Nanobody recognition of an ArpU family transcriptional regulator

The target was an ArpU family transcriptional regulator from Peribacillus, possibly a single domain of it.

Target sequence: MKENQPQFTEKEIHKLVIAELRKYKVLKIQLANLKERNRAGMSDLFPIIRERDEKNYLKVNQIERAIEESLDTLERELIEKKYLSTQDPTDLEVYLEMGIKKAKYYAKKKEALNSIATALGMI

Starting nanobody, numbered sequentially along the chain like the target: QVQLVESGGGLVQAGGSLRLSCAASGFTLDGGVLRWYRQAPGKEREWVAAIMLLFDSTYYADSVKGRFTISRDNAKNTVYLQMNSLKPEDTAVYYCNVKPSFFSSDGESYWGQGTQVTVSA

All structures and effects on binding described here were computed, and none was measured in a laboratory.

The first step changed the binder's Tyr59, in CDR2, to His. For this variant, binding was expected to be far weaker than for the parent sequence, the best design so far. The tyrosine had rested on a helical patch formed by the target's Glu64, Arg65, Glu68 and Glu69. The smaller imidazole may have covered it poorly, but the variant yielded no reliable pose to examine. The mutation was dropped.

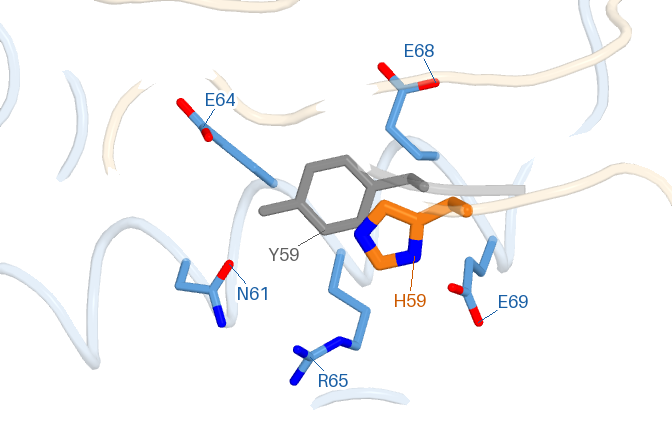
Tyr59 to His near target Asn61, Glu64, Arg65, Glu68 and Glu69, with the old side chain gray, the new one orange and target residues blue. In every panel, a dashed line is a polar contact in that particular model; only those that persist from model to model count as bonds in the text.

Our calculations indicated that the next mutation, Met52 to Tyr in CDR2, favored complex formation. Methionine had packed against the target's Glu64 and Glu68. Tyrosine kept both contacts and added a hydrogen bond to Glu68, as did the binder's framework residue Trp47. A ring bearing a hydroxyl plausibly suited glutamates, which offer both a hydrocarbon stem and an accepting tip. This variant became the parent sequence.

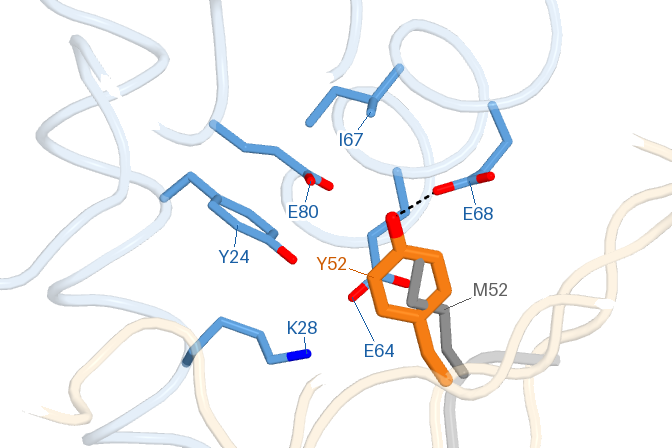
Met52 to Tyr, with target Glu64, Ile67 and Glu68.

Tyr59 to Asn was then paired with Ser105 to Ala in CDR3. The variant's affinity was estimated to be much lower than the parent's, and it was discarded. Asparagine still reached the target's Glu68 and Glu69 but lost Glu64 and Arg65, although the binder's Ser57 gained a hydrogen bond to Glu64. Residue 105 only grazed the target in either form, so the diminished packing at 59 seemed the likelier cause.

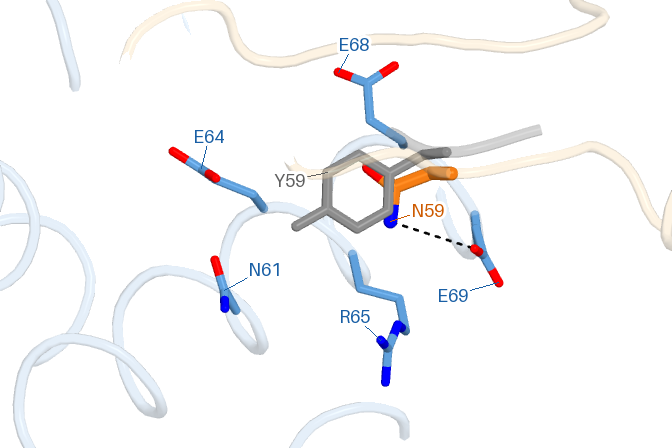
Tyr59 to Asn, with target Glu64, Arg65, Glu68 and Glu69.

For Leu54 to Asp together with Ser57 to Asn, both in CDR2, the predicted verdict was favorable. Aspartate gave up leucine's packing on the target's Leu31 and Ala32, kept a backbone hydrogen bond to Lys35 and formed a salt bridge with Lys28. Residue 57 now hydrogen bonded to the target's Glu64 in place of Asn61. These polar pairings apparently outweighed the aspartate's closeness to the like-charged Glu64, though their shares could not be separated. Both mutations entered the parent sequence.

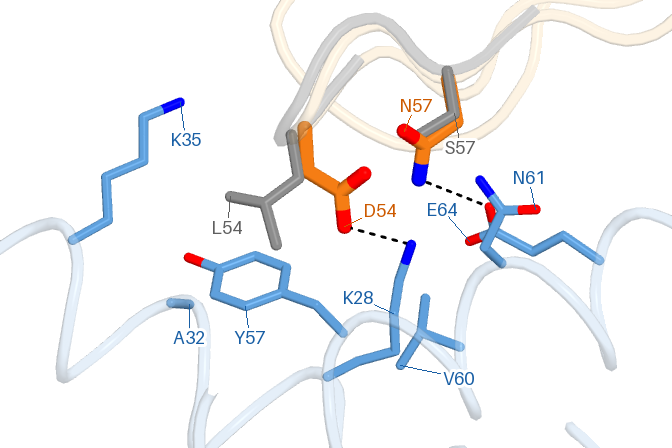
Leu54 to Asp and Ser57 to Asn, with target Lys28, Ala32, Lys35, Asn61 and Glu64.

With Asp54 to Ala and Asn57 to Gly, binding was expected to be far weaker than the parent's. The backbone bond to the target's Lys35 survived, but the salt bridge to Lys28 disappeared and glycine made no lasting contact. This suggested that at least one of the two polar side chains mattered, and both were retained.

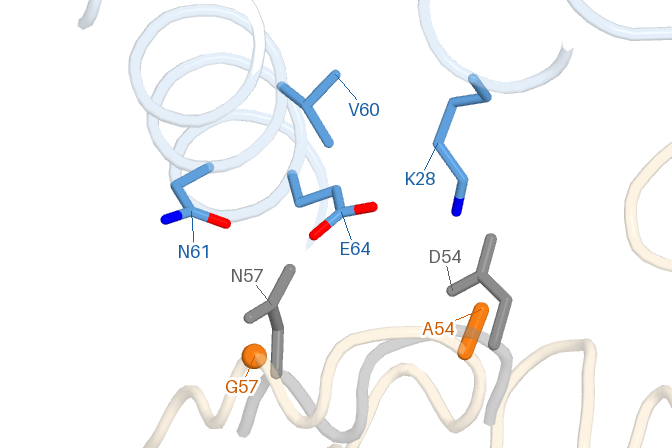
Asp54 to Ala and Asn57 to Gly, with target Lys28, Asn61 and Glu64.

Ser105 to Thr was calculated to be neutral toward complex formation. Threonine packed on Gln87, in a target loop, as serine had, and added a backbone hydrogen bond to it, while the binder's Trp47 lost its packing on target Arg76. With no evident net gain, the parent sequence stood.

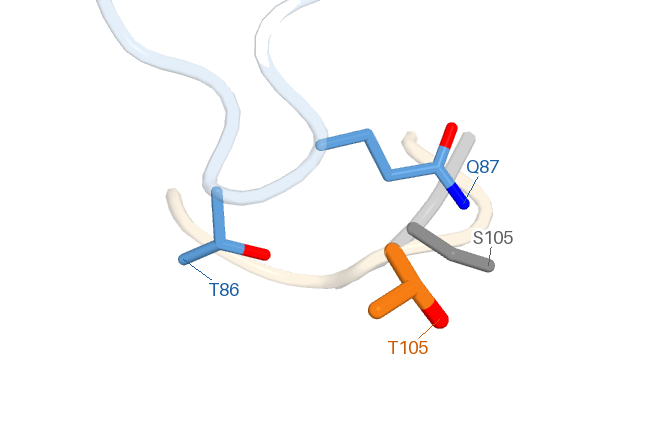
Ser105 to Thr, with target Thr86 and Gln87.

The next step combined Tyr52 to Arg with Phe103 to Glu in CDR3. Estimated affinity fell far below the parent's. Arginine formed salt bridges with the target's Glu68 and Glu80 but approached the positive Lys28. Glutamate lost the phenylalanine's packing on target Lys25 and Lys28 and its backbone bond to Thr86. The binder's Trp47 and Asp54 each lost a hydrogen bond too. New charge pairs seemingly could not repay these losses, and neither mutation was kept.

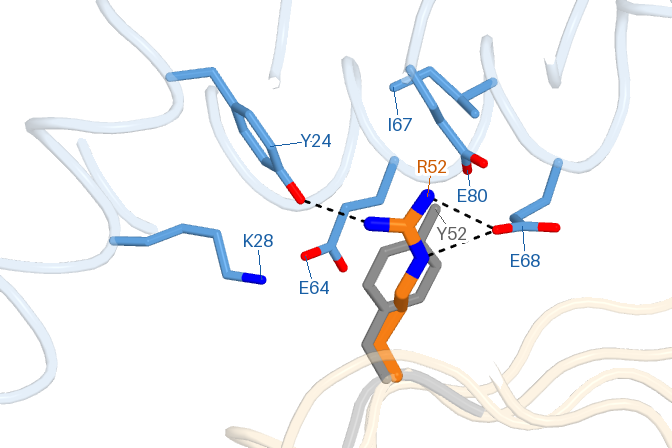
Tyr52 to Arg, with target Tyr24, Lys28, Glu64, Glu68 and Glu80.

For Tyr52 to Phe with Ser105 to Asp, the computed verdict was unfavorable, and the pair was set aside. Phenylalanine preserved the packing on the target's Glu64 and Glu68 but could not hydrogen bond to Glu68. Aspartate lay against target Gln87 much as serine had. The result pointed to the tyrosine hydroxyl, although a cost from the added charge could not be excluded.

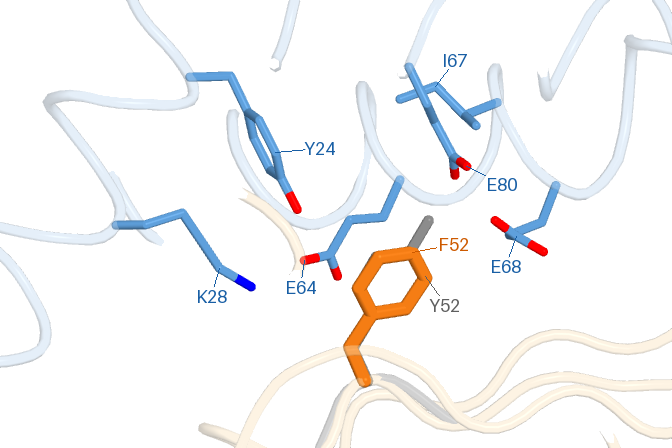
Tyr52 to Phe, with target Glu64, Ile67 and Glu68.

The variant carrying Asp54 to Gln and Phe103 to Tyr was expected to bind more weakly than the parent. Glutamine packed on the target's Lys28 and bonded to its backbone, but the salt bridge and the bond to Lys35 were gone. Tyrosine lost the packing on target Lys25 and Lys28 and only brushed Ile29 and Thr86, perhaps because its hydroxyl was hard to accommodate. Either change could have been responsible, and both were dropped.

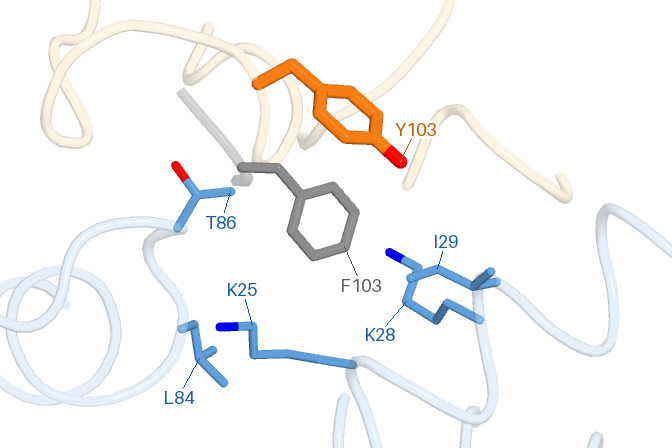
Phe103 to Tyr, with target Lys25, Lys28, Ile29 and Thr86.

Our calculations indicated that Ala50 to Asn in CDR2, made with Phe103 to Trp, strongly disfavored complex formation. Asparagine gained a hydrogen bond to the target's Glu68, but the binder's Trp47 lost its own, and the binder's Arg35 stopped packing there, suggesting crowding. The bulky tryptophan kept the backbone bond to target Thr86 but lay against Ile29 and Thr86 instead of the two lysines. The parent sequence was unchanged.

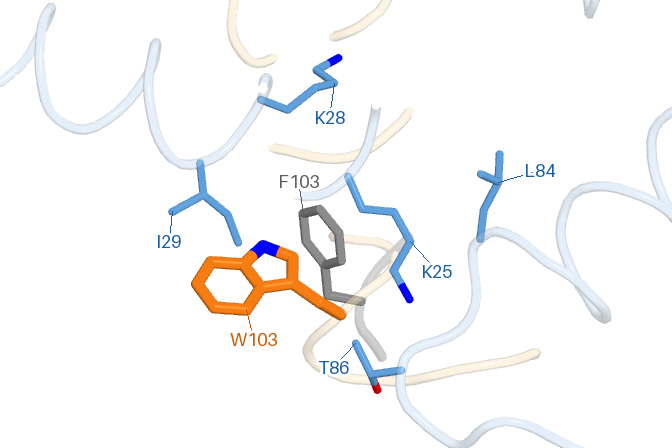
Phe103 to Trp, with target Lys25, Lys28, Ile29 and Thr86.

The affinity of the Asn57 to His variant was estimated to be much lower than the parent's. Asparagine had bonded to the target's Glu64, whereas histidine bonded to target Tyr57, Asn61 and Glu64 and packed on Tyr57 and Glu64. The binder's Tyr59 slipped off Glu69, but the contacts did not readily explain so large a decline. Asparagine stayed.

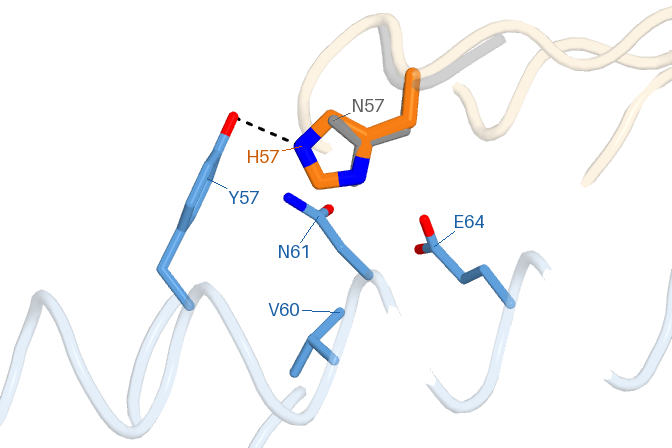
Binder Asn57 to His, with target Tyr57, Asn61 and Glu64.

For Tyr59 to Met with Ser105 to Gln, the predicted verdict was unfavorable. Methionine covered the same target residues as tyrosine but lacked the hydrogen bonds that tyrosine made in this parent, to Glu64 and the backbone of Asn61. Glutamine merely skimmed the target's Thr86 and Gln87. Packing alone therefore seemed an incomplete substitute for tyrosine, though the second mutation clouded the comparison. Neither was carried forward.

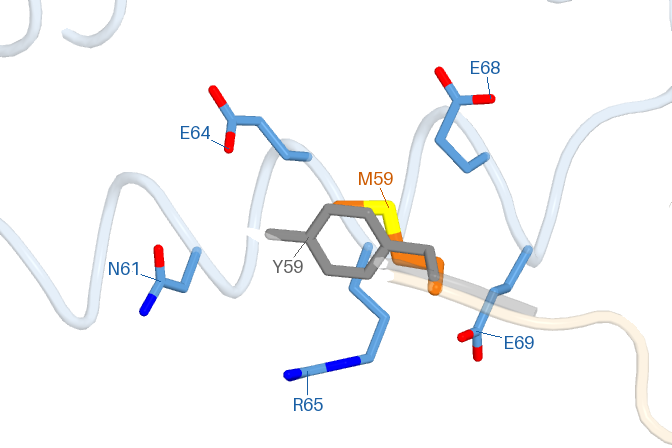
Tyr59 to Met, with target Asn61, Glu64, Arg65, Glu68 and Glu69.

With Ser101 to Asp and Phe102 to Leu, both in CDR3, binding was expected to be stronger than the parent's. Phenylalanine had packed only on the target's Glu80, while leucine also reached Tyr24 and Leu84, suggesting that a branched side chain fitted this partly hydrophobic site better. Residue 101 made no persistent contact before or after, but an indirect effect on the loop remained possible. The double variant became the parent sequence.

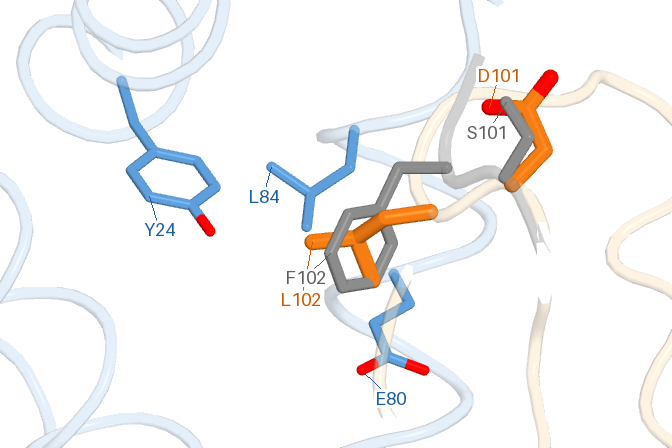
Phe102 to Leu and Ser101 to Asp, with target Tyr24, Glu80 and Leu84.

Asp54 to Trp combined with Tyr59 to Thr was calculated to disfavor complex formation strongly. Tryptophan packed on the target's Lys28 and Ala32 at the expense of the salt bridge. Threonine gained a hydrogen bond to target Glu69 but lost all contact with Asn61, Glu64 and Arg65, presumably being too short to span the patch. Both mutations were discarded.

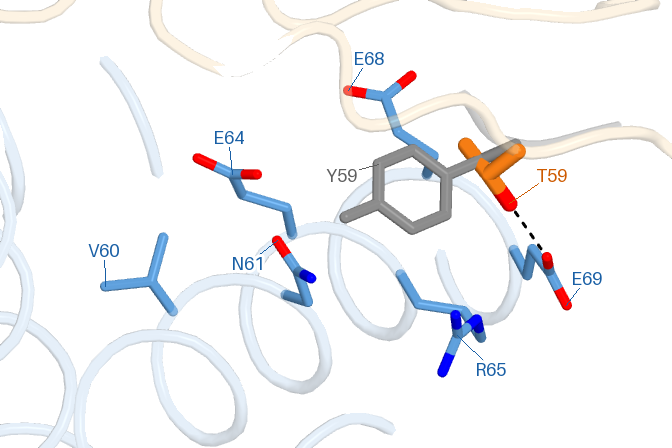
Tyr59 to Thr, with target Asn61, Glu64, Arg65, Glu68 and Glu69.

For Glu108 to Asp in CDR3, estimated affinity was close to the parent's. Neither side chain engaged the target steadily, and the charge was conserved, which probably explained the indifference. Glutamate remained.

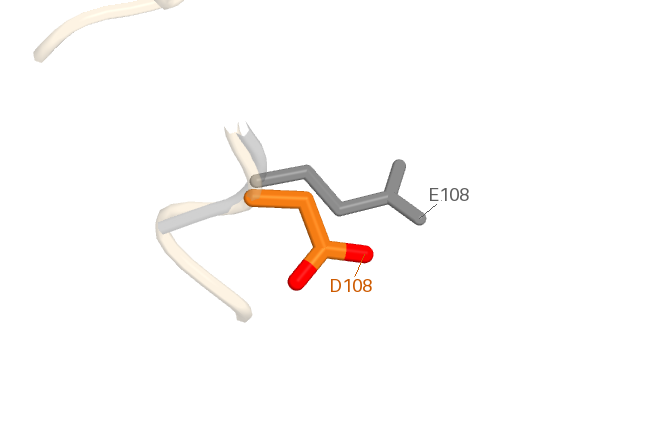
Glu108 to Asp, with no target residue close enough to be drawn.

The computed verdict on Ser104 to Asn, also in CDR3, was neutral. Serine had scarcely touched the target's Ser85, whereas asparagine hydrogen bonded to Gln87. The neighboring binder residue Ser105 exchanged its packing on Gln87 for bonds to target Lys81 and Ser85. Such bonds at the rim may only have replaced bonds to water, and the mutation was not adopted.

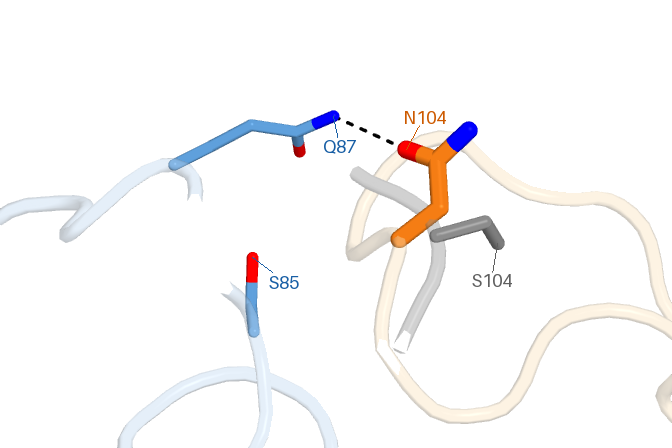
Ser104 to Asn, with target Ser85 and Gln87.

With Phe55 to Ile in CDR2 and Gly107 to Asp in CDR3, binding was expected to be far weaker than the parent's. Phenylalanine had lain against the target's Leu31, Lys35 and Tyr57, and glycine had been at the edge of contact with Lys81. No trustworthy pose emerged, so lost aromatic packing and reduced loop flexibility both remained conjectures. The pair was dropped.

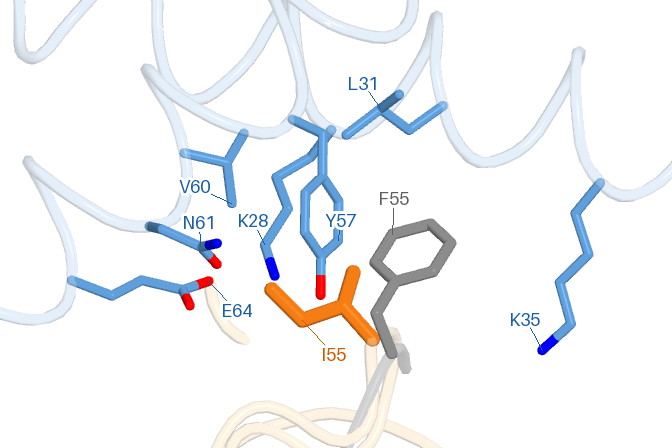
Phe55 to Ile, laid onto the parent's pose, with target Leu31, Lys35 and Tyr57.

Our calculations indicated that Ser104 to Gly was neutral toward complex formation. Glycine, like serine, only grazed the target's Ser85, consistent with a side chain that contributed little. The parent sequence was retained.

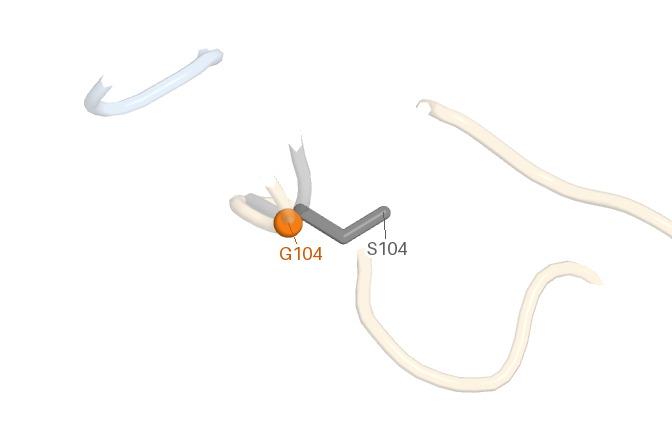
Ser104 to Gly, with no target residue close enough to be drawn.

The best design overall carried Met52 to Tyr, Leu54 to Asp, Ser57 to Asn, Ser101 to Asp and Phe102 to Leu. It was predicted to bind far better than the starting nanobody, with a confidently modelled interface.

Final sequence: QVQLVESGGGLVQAGGSLRLSCAASGFTLDGGVLRWYRQAPGKEREWVAAIYLDFDNTYYADSVKGRFTISRDNAKNTVYLQMNSLKPEDTAVYYCNVKPDLFSSDGESYWGQGTQVTVSA

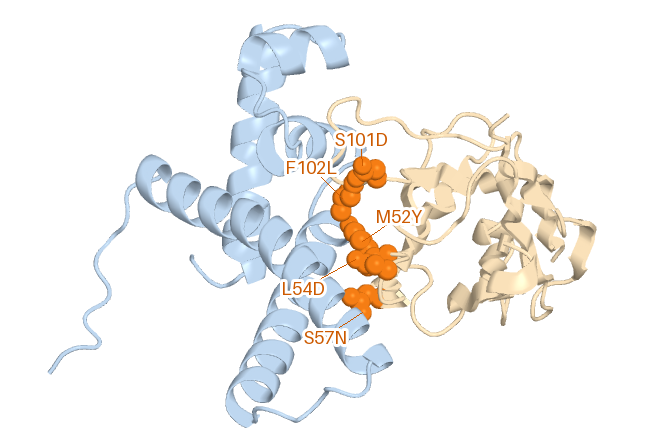
The final complex, with the target pale blue, the binder pale orange and the side chains that differ from the start shown as orange spheres.

Against this target, the predictions favored tyrosines at binder positions 52 and 59, where they both packed on and hydrogen bonded to the acidic helix bearing Glu64 and Glu68. They favored Asp54 opposite the target's Lys28, together with the compact, polar Asn57 beside Asn61 and Glu64. Nonpolar packing came from the binder's Phe55 on Leu31, Lys35 and Tyr57, from Leu102 (introduced with Asp101) on Tyr24, Glu80 and Leu84, and from Phe103 on Tyr24, Lys25, Lys28 and Leu84. The binder's Trp47 and small Ala50 lay against Glu68, while its Arg35, Lys65 and Lys99 supplied salt bridges to the target's Glu68, Glu69 and Glu80. Of these five, only Ala50 was varied.

The predictions disfavored every replacement tried for Tyr59, histidine at 57, and variants that removed the charge of Asp54, replaced Tyr52, Phe55 or Phe103, or enlarged Ala50, although most of this evidence came from paired mutations. Modest changes at 104, 105 and 108 made little difference. Extra hydrogen bonds or salt bridges did not by themselves improve predicted binding, and were best avoided where they came at the cost of established contacts.